Substitutions in an antibody Fv against the Photorhabdus heterorhabditis adhesin

Target sequence, from the adhesin: MQQQGKDTLSLTTRRLDNQRGTLAGNGNLNLKATTVDNRHGHIVAADKGSLTLAAKDTLDNQSGRLEAGNALQLRASQLNNSQGSIVAAGDSATLTVGKAIQNAHGHLEAKTRGIK

Starting Fv, numbered sequentially along each chain: VH: DVQLQESGPSLVKPSQTLSLTCSVTGDSSTRLGYSWIRKFPGNRLEYMGYVHYSGTTIYNPSLKSRISITRDTSKNQYYLDLNSVTTEDTATYYCANSRLDYWGQGTLVTVSA VL: DIVLTQSPATLSVTPGNSVSLSCRASQSILISLHWYQQKSHESPRLLIKFAAFLRSGIPSRFSGSGSGTDFTLSINSVETEDFGMYFCQQDLGYPWTFGGGTKLEIK

A model of the two together, with the target as the first chain:
């Protein structure tokens, strides 16, 4: 799914399954789910957009790509970024993870980083 | 905004090591990576590799063990060393941020006897 | 390595006319295709990220489309400042690679 406009795209669902898929836009992306499966997928707020992604339980970004042109906020109980990429190109990346982070060979890049 | 500037010699003799510096200003981040790219005569671009702020590197396999990319985070400088150069290494060398959004102005390096 | 093939190698156009530039990948790169402009004696300038997303500050006459293996950069009503080299670049597979370029020149 691709969105060209600058408007915020908001999605709330129980399970967000973006395996090998694409979820992208030029505006802000605000995504909420119980579980997020982004293995080998792309979730991108391009240009100057910000990405907010909240998973009540698991966020699986193994070999996936989460990118925001501005700021990136992730919330989850468990985060797996092994071999994955999380990039906030213009501002901060804030990761709030309640139980566990796996990050083997993972990439995290931002101007300012916060992991809680 | 990030400003990048390449510096180093413009002429290097065959078999020597080509050494360049990328000076980064205007960057307040502590977790950035920076890349090196070169443009050959004839307009062919080649991604050479990058170094992460942590010191982790990834290199283009075509450059094998000839390439070394390092950094000095206290000076916010990033370095390219290319060993055993030949005339085929003549190119304009650019540094850029990790995702190639911002590029330096480039520096032409000629390898000649 | 993922090979990006750009065509045509040279494209001559009268200012005011529209053009399309092609980039074809040797395997699927989803939307991980980016477009750069390089004028003489300048560094590359990012125009479009992720196949279709125009960078802030780039004129709206530039647009991109495609996914998978076939990608297009379009310039609607070319202006004299648009002449120069255009490169596509992929960052899905390592090593990252560039296309061979398309030269846009005045007709």
């Amino acid at each position: 799914m691709q969105q060209q406009g600058k408007d915020t795209l908001s999605l709330t669902t129980r399970r967000l399954d973006n395996q090998r898929g694409t979820l992208a836009g030029n505006g802000n992306l605000n995504l909420k789910a119980t579980t997020v499966d982004n293995r080998h997928g792309h979730i991108v707020a391009a240009d100057k957009g910000s990405l907010t992604l909240a998973a009540k339980d698991t966020l699986d970004n193994q070999s996936g790509r989460l990118e925001a042109g501005n700021a990136l906020q992730l919330r989850a109980s468990q985060l797996n970024n092994s071999q994955g990429s999380i990039v906030a190109a213009g501002d901060s990346a804030t990761l709030t993870v309640g139980k566990a982070i796996q990050n083997a060979h993972g990439h995290l890049e931002a101007k300012t980083r916060g992991i809680k | 905004d990030v400003q990048l500037q390449e510096s180093g010699p413009s002429l290097v003799k065959p078999s020597q090591t080509l050494s360049l510096t990328c000076s980064v200003t205007g960057d307040s981040s502590t977790r950035l990576g920076y890349s090196w790219i070169r443009k050959f005569p004839g307009n062919r671009l080649e991604y050479m590799g990058y170094v992460h702020y942590s010191g982790t590197t990834i290199y283009n396999p075509s450059l094998k063990s000839r390439i070394s990319i390092t950094r000095d985070t206290s000076k916010n400088q990033y370095y390219l060393d290319l060993n055993s150069v030949t005339t085929e290494d003549t190119a304009t060398y650019y540094c850029a941020n990790s995702r190639l959004d911002y590029w330096g102005q480039g520096t032409l390096v000629t390898v000649s006897a | 390595d993922i090979v990006l093939t750009q065509s045509p190698a040279t494209l001559s156009v009268t200012p005011g006319n529209s053009v399309s530039l092609s980039c074809r990948a040797s395997q699927s790169i989803l939307i991980s295709l980016h477009w750069y402009q390089q004028k003489s004696h300048e560094s590359p300038r990012l125009l479009i990220k992720f196949a279709a997303f125009l960078r802030s500050g780039i004129p709206s006459r530039f647009s991109g489309s495609g996914s998978g293996t076939d990608f297009t950069l379009s310039i609607n009503s070319v202006e004299t400042e648009d002449f120069g080299m255009y490169f596509c670049q992929q960052d899905l597979g390592y090593p990252w690679t560039f296309g061979g370029g398309t030269k846009l020149e005045i007709k």

All structures and binding outcomes here are computational predictions, and none came from an assay.

The first variant was VL L92Q, at a CDR-L3 leucine that only grazed target His42. Per the model, it probably enhanced recognition of the target, and it became the parent. The glutamine hydrogen-bonded to His42, and a salt bridge appeared between VH Arg99 and target Glu67. An amide probably suited the polar imidazole better than leucine, which cannot form side-chain hydrogen bonds.

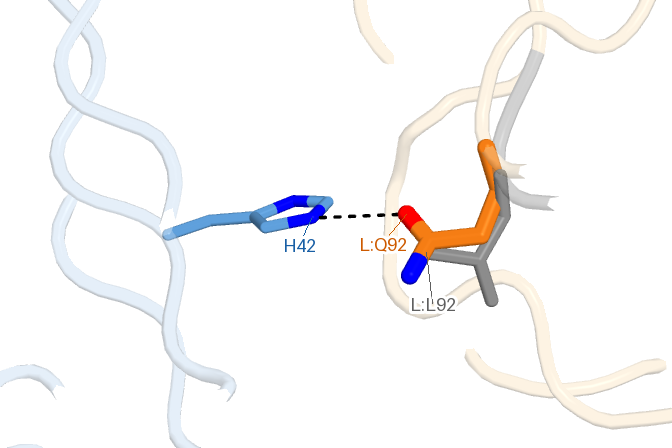
VL L92Q beside target His42, with the old side chain in gray, the new one in orange and the target in blue. These views use one predicted model apiece and draw its polar contacts as dashes; the discussion ignores those that don't recur across predictions.

In VH R31S/VL I31V/VL A52L, the CDR-H1 arginine had rested on target Lys111, near the like-charged Arg113. The CDR-L1 isoleucine had packed on target Thr22 and His42, and the CDR-L2 alanine had brushed Gln4. Predicted affinity fell far below the parent's. The serine hardly reached Lys111, the valine kept Thr22 but lost His42, and the leucine met Gln2. Shortening two packed side chains may have cost more than easing the charge repulsion gained.

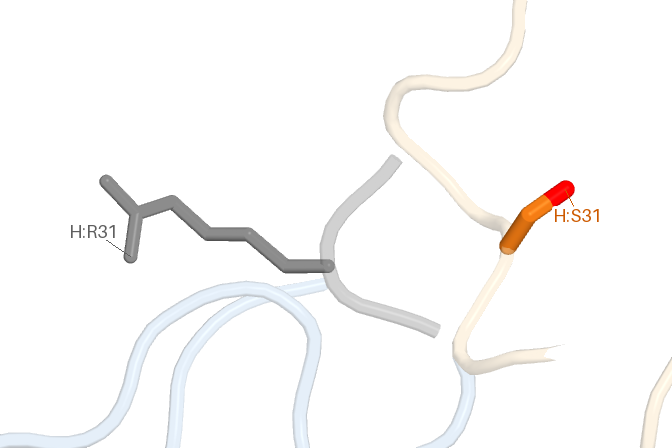
VH R31S, with the parent laid onto the variant's pose and no target residue near enough to draw.

VL F50N/F53A replaced two CDR-L2 rings. VL Phe50 had lain against target Val44, Ala46, Arg65 and Glu67, and VL Phe53 across Gln2, Gln4, Ala24, Gly25, Asn26 and Ala46. This form was predicted to perform far worse than the parent, and no reliable complex emerged. Small target side chains leave a flat surface that suits aromatic rings, so losing both probably removed a central anchor.

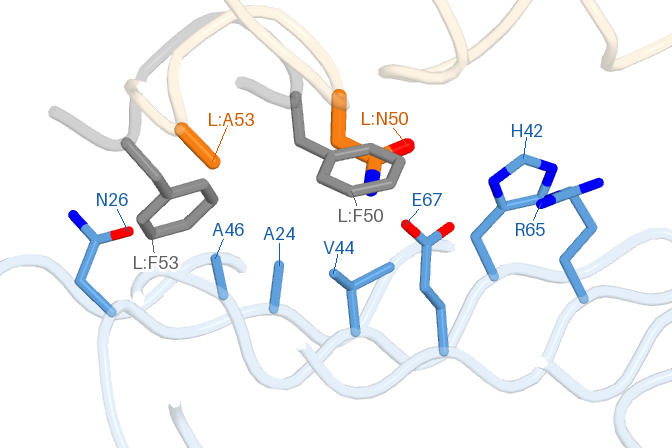
VL F50N/F53A with target Ala24, Asn26, His42, Val44, Ala46, Arg65 and Glu67.

VH L32R/VL F53W/VL R55E changed that same VL Phe53, a CDR-H1 leucine packed on target Lys111, and a CDR-L2 arginine in light contact with target Asp47. Carrying these, the Fv was probably a far weaker binder than the parent. The model could not place it with confidence. Arginine beside Lys111, glutamate beside Asp47 and an oversized indole were all plausible liabilities, but they could not be separated.

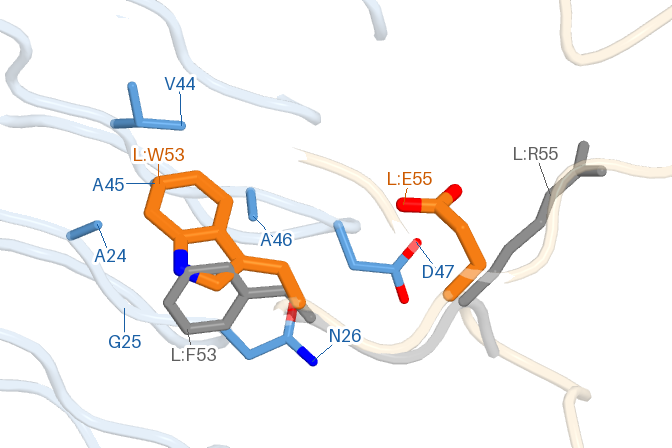
VL F53W/R55E, with the variant laid onto the parent's pose, near target Ala24, Gly25, Asn26, Val44, Ala46 and Asp47.

VL L30W/D91Q altered a CDR-L1 leucine resting on target His42 and a CDR-L3 aspartate salt-bridged to target Arg65. In the model, the pair severely impaired recognition. The tryptophan spread over Arg20, His40, Gly41 and His42, but the glutamine scarcely met Arg65, and CDR-H1 lost packing on Lys111. Neutralizing the partner of Arg65 was a likely cost, although the bulky ring may also have shifted the Fv.

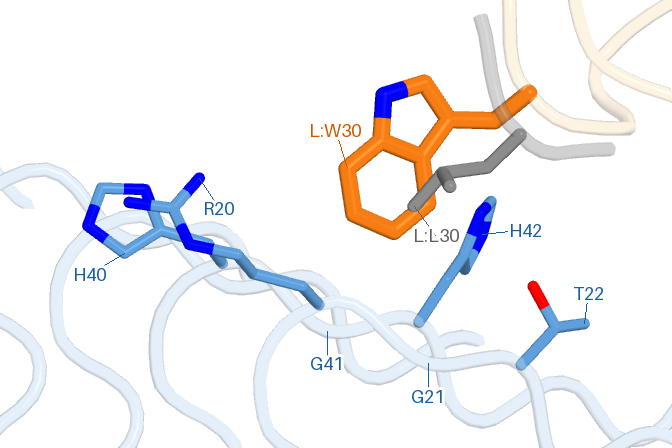
VL L30W with target Arg20, Gly21, Thr22, His40, Gly41 and His42.

VH L32H changed only the leucine against target Lys111. Relative to the parent, computed affinity was lowered. The histidine packed on Ala89 as well as Lys111, but the bridge from VH Arg99 to Glu67 disappeared, as did the contact of VL Phe50 with Ala46. A flat, polar ring may have fitted this largely aliphatic spot less well than leucine.

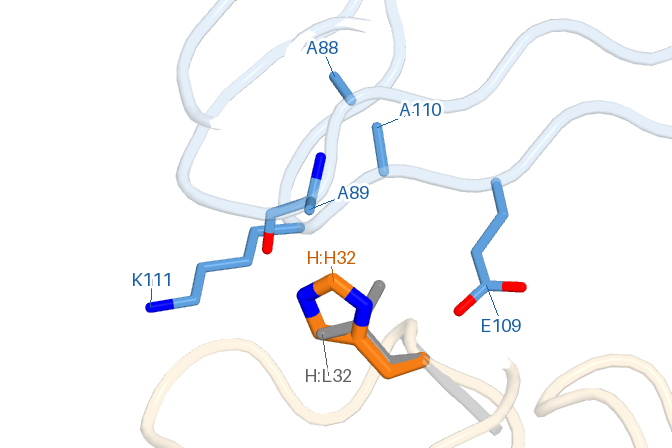
VH L32H with target Ala88, Ala89, Glu109, Ala110 and Lys111.

In VL L54Y/Q92N, the CDR-L2 leucine had hydrogen-bonded through its backbone to target Asn26, and the glutamine through its side chain to His42. The variant was predicted to perform worse than the parent. Both bonds faded to glancing contacts, and VL Ser56 lost its backbone bond to Asp47. Asparagine, one methylene shorter, probably fell short of His42, while the tyrosine may have displaced CDR-L2.

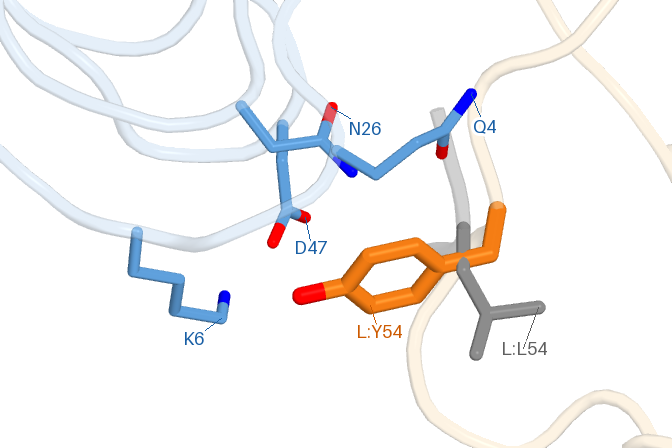
VL L54Y with target Gln4, Lys6, Asn26 and Asp47.

VH L32S/VL A52M/VL Q92L replaced the leucine on target Lys111, the alanine near Gln4 and the glutamine bonded to His42. The result was probably a much weaker binder than the parent, with no trustworthy pose. Reverting VL 92 undid an earlier gain. Serine at VH 32 offered little nonpolar surface, and methionine may have crowded VL 52, but their shares were unknown.

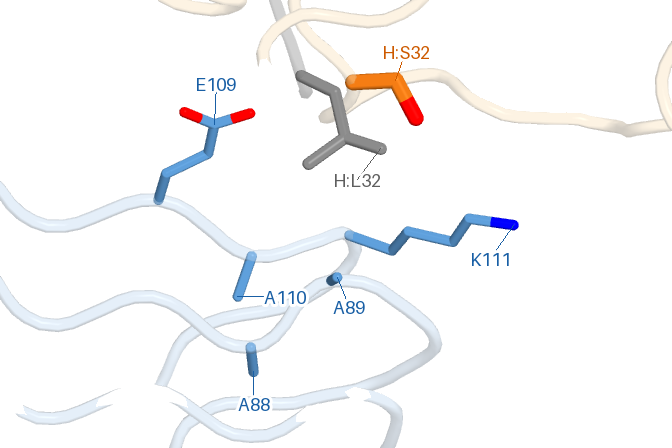
VH L32S with target Ala88, Ala89, Glu109, Ala110 and Lys111.

VL F53Y added a hydroxyl to the ring spanning target Gln2, Gln4, Ala24 to Asn26, and Ala46. Per the model, it greatly impaired recognition. The tyrosine hydrogen-bonded to the backbone of Ala24 but no longer packed on either glutamine, and VL Phe50 lost Ala46. The site appeared to fit phenylalanine closely, so that one new bond did not pay for accommodating and desolvating a hydroxyl.

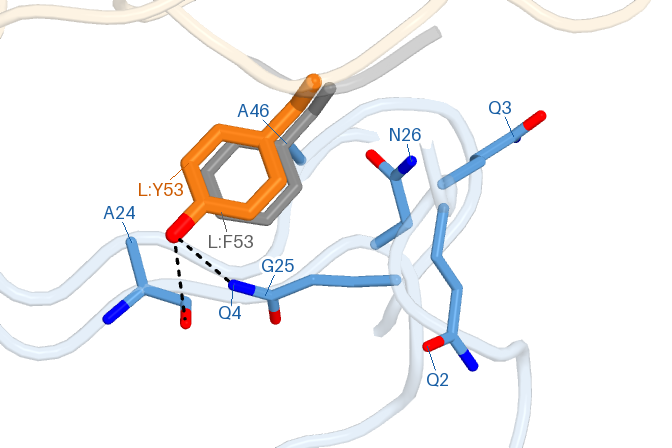
VL F53Y with target Gln2, Gln3, Gln4, Ala24, Gly25, Asn26 and Ala46.

VH S98Y/VL L54G changed a CDR-H3 serine hydrogen-bonded to target Glu109 and the leucine whose backbone held Asn26. Predicted affinity was neither clearly raised nor lowered, and the parent was kept. The tyrosine packed on His107 and Glu109 and bonded to His107, while the glycine only skimmed Asn26 and Asp47. A gain in VH may have offset a loss in VL, or both may have mattered little.

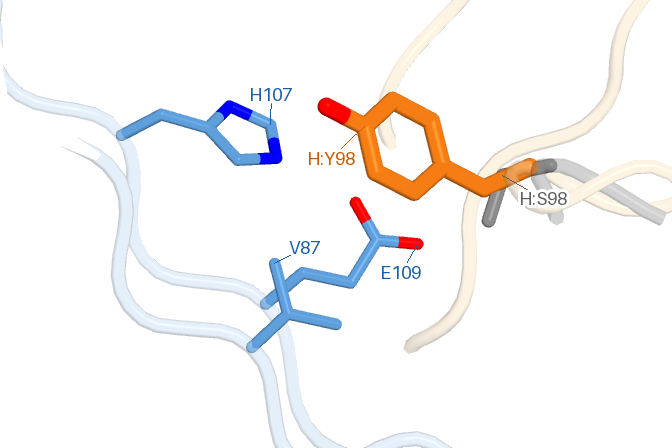
VH S98Y with target Val87, His107 and Glu109.

VH T30S/VL Y94R involved residues in CDR-H1 and CDR-L3 that had no persistent contact with the target. This form was predicted to outperform the parent and replaced it. The serine settled on target Lys111 as VH Ser29 and VH Arg31 left it, and VL Ser32 gained a hydrogen bond to His42. The new arginine had no stable target partner. These contacts did not clearly explain the gain.

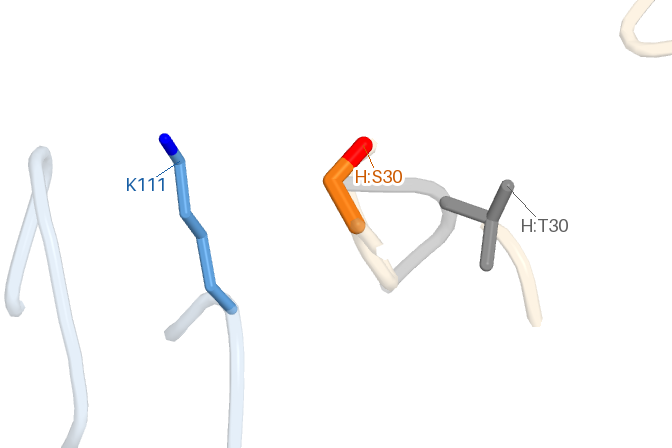
VH T30S with target Lys111.

In VH H52N/VH R99P/VL F50Y, the CDR-H2 histidine had grazed target Arg113, and the CDR-H3 arginine had packed on Val87 near the like-charged Arg65. The phenylalanine had covered Val44, Ala46, Arg65 and Glu67. With these substitutions, the Fv was probably a far weaker binder than the parent. The asparagine brushed Glu109, the proline made no lasting contact, and the tyrosine bonded to Glu67 but left Arg65. VH Ser98 also lost its bond to Glu109, suggesting that proline distorted CDR-H3, though the tyrosine could have contributed.

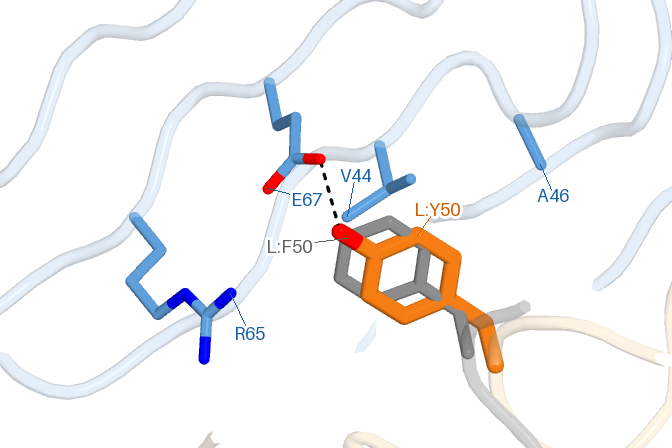
VL F50Y with target Val44, Ala46, Arg65 and Glu67.

VH L32H was tried again in the newer parent, where the leucine still rested on target Lys111. In the model, it probably impaired recognition here too. The histidine kept that contact, while VL Phe53 lost its packing on Gln4. The local contacts explained little, but the same result in two backgrounds supported a preference for leucine.

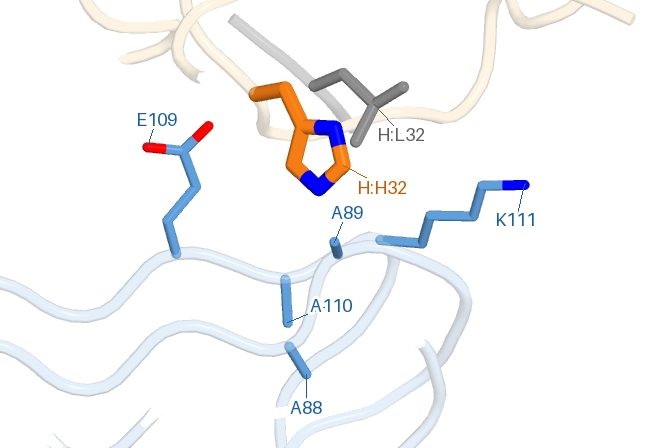
VH L32H in the newer parent, with target Ala88, Ala89, Glu109, Ala110 and Lys111.

VH H52N/VL S32A replaced the histidine near target Arg113 and a CDR-L1 serine hydrogen-bonded to target His42 and Arg65. Computed affinity rose, and the variant became the parent. The asparagine made no steady contact and the alanine only faint ones, but VH Arg31 regained Lys111 and VH Leu32 reached Ala110. The serine's bonds appeared dispensable, and smaller side chains may have let the Fv seat better. The result also made H52N a less likely cause of the earlier triple variant's loss.

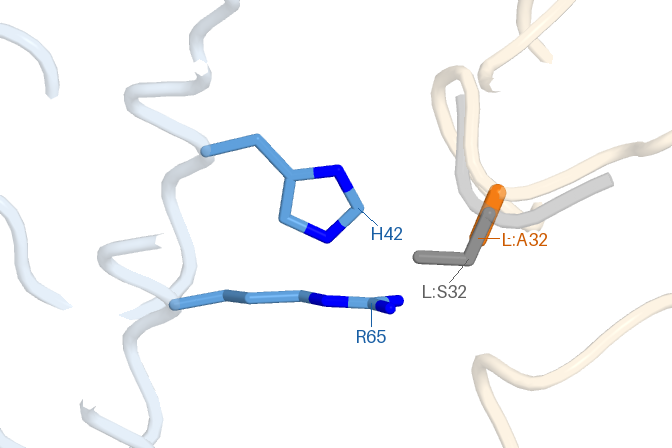
VL S32A with target His42 and Arg65.

VH G33M/VL A32T enlarged a CDR-H1 glycine, whose backbone bonded to target Glu109, and the alanine near His42 and Arg65. This form was predicted to do worse than the parent. The methionine packed on Glu109 and Ala110 in place of the backbone bond, the threonine pressed on His42 and Arg65, and VH Leu32 lost Ala110. One or both positions probably had little room for added bulk.

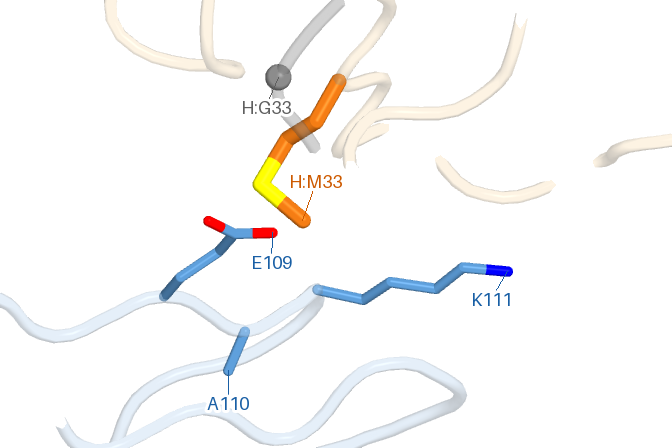
VH G33M with target Glu109, Ala110 and Lys111.

In VH R31F/VH D101S/VL I29L, the arginine had packed on target Lys111 and Thr112. The CDR-H3 aspartate had no steady target contact, and the CDR-L1 isoleucine had brushed His42. Carrying all three, the Fv was probably a stronger binder than the parent, and it took over that role. The backbones of VH Phe31 and VH Ser29 bonded to Lys111, and VH Asn52 bonded to Glu109, though VH Ser98 let go of it. The other two substitutions left their own contacts unchanged. Removing a positive charge near Lys111 and Arg113 while keeping bulk may have helped, but R31F was not tested alone.

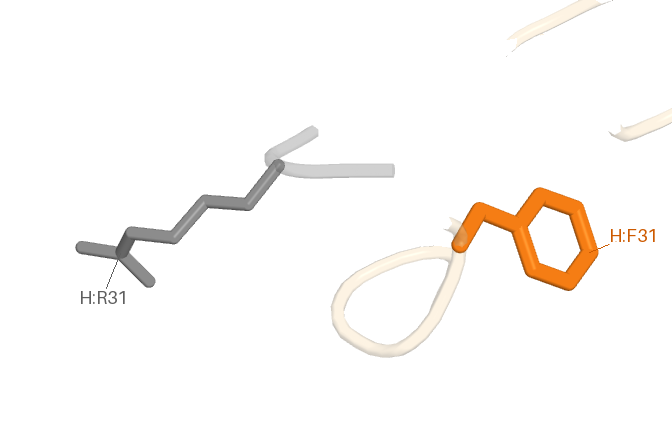
VH R31F, with the parent laid onto the variant's pose and no target residue close enough to show.

VH Y50D/VL L30N replaced a CDR-H2 tyrosine hydrogen-bonded to target Glu109 and the leucine covering target Arg20, Gly41 and His42. Per the model, the pair probably impaired recognition. The asparagine bonded to Thr22, His42 and the backbone of Gly21. The aspartate, however, held no target contact, and VH Asn52 and VH Tyr53 both lost Glu109. An acid facing that glutamate probably pushed CDR-H2 away, outweighing any benefit in VL.

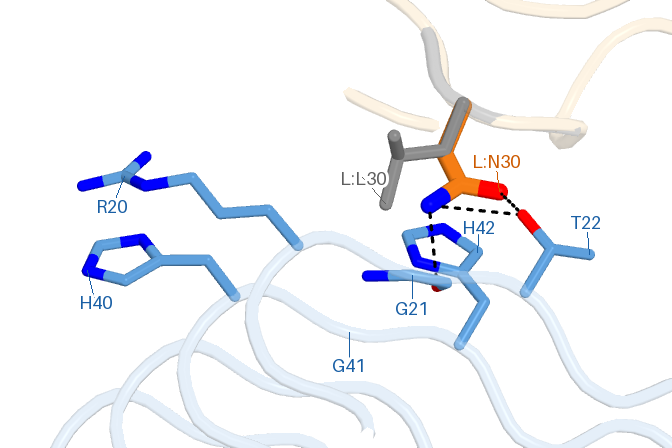
VL L30N with target Arg20, Gly21, Thr22, His40, Gly41 and His42.

The best design carried VH T30S/R31F/H52N/D101S and VL I29L/S32A/L92Q/Y94R. It had a confidently modelled interface and was predicted to bind far better than the starting Fv.

Final sequence: VH: DVQLQESGPSLVKPSQTLSLTCSVTGDSSSFLGYSWIRKFPGNRLEYMGYVNYSGTTIYNPSLKSRISITRDTSKNQYYLDLNSVTTEDTATYYCANSRLSYWGQGTLVTVSA VL: DIVLTQSPATLSVTPGNSVSLSCRASQSLLIALHWYQQKSHESPRLLIKFAAFLRSGIPSRFSGSGSGTDFTLSINSVETEDFGMYFCQQDQGRPWTFGGGTKLEIK

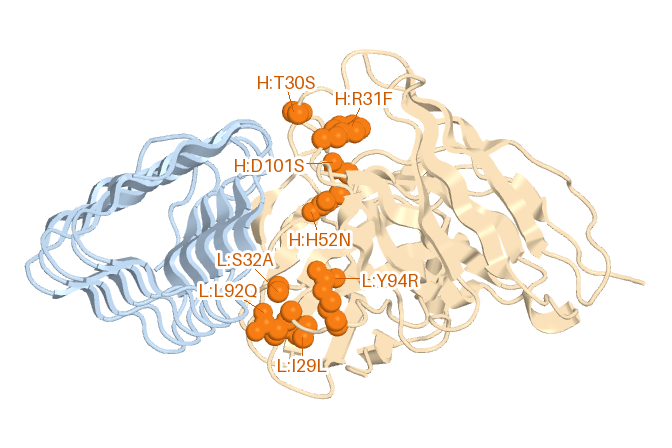
The final complex, with the target in pale blue, the Fv in pale orange and side chains that differ from the start as orange spheres.

Across the target's Ala24, Gly25, Val44 and Ala46, the predictions favored phenylalanines at VL 50 and VL 53. Every variant that altered either ring fared far worse, including a lone added hydroxyl at VL 53. Around target His42 they favored glutamine at VL 92, the only gain traced to a single substitution, with aliphatic packing from VL Leu30 and VL Ile31 and a small residue at VL 32. The best design also kept VL Asp91 paired with target Arg65, VH Arg99 paired with Glu67, and VL Leu54 and VL Ser56 bonded to Asn26 and Asp47.

Along target Glu109 to Arg113, the predictions favored leucine at VH 32 and, less certainly, a large uncharged residue at VH 31 and glycine at VH 33. Glu109 was served by neutral hydrogen-bond donors at VH 50 and VH 52, with VH Tyr53 packed alongside. Mostly on the evidence of combined substitutions, the predictions argued against an acid facing Glu109, loss of the acid facing Arg65, proline at VH 99 and extra bulk at VL 52. New contacts alone were a poor guide, since several variants that made them were predicted to bind more weakly.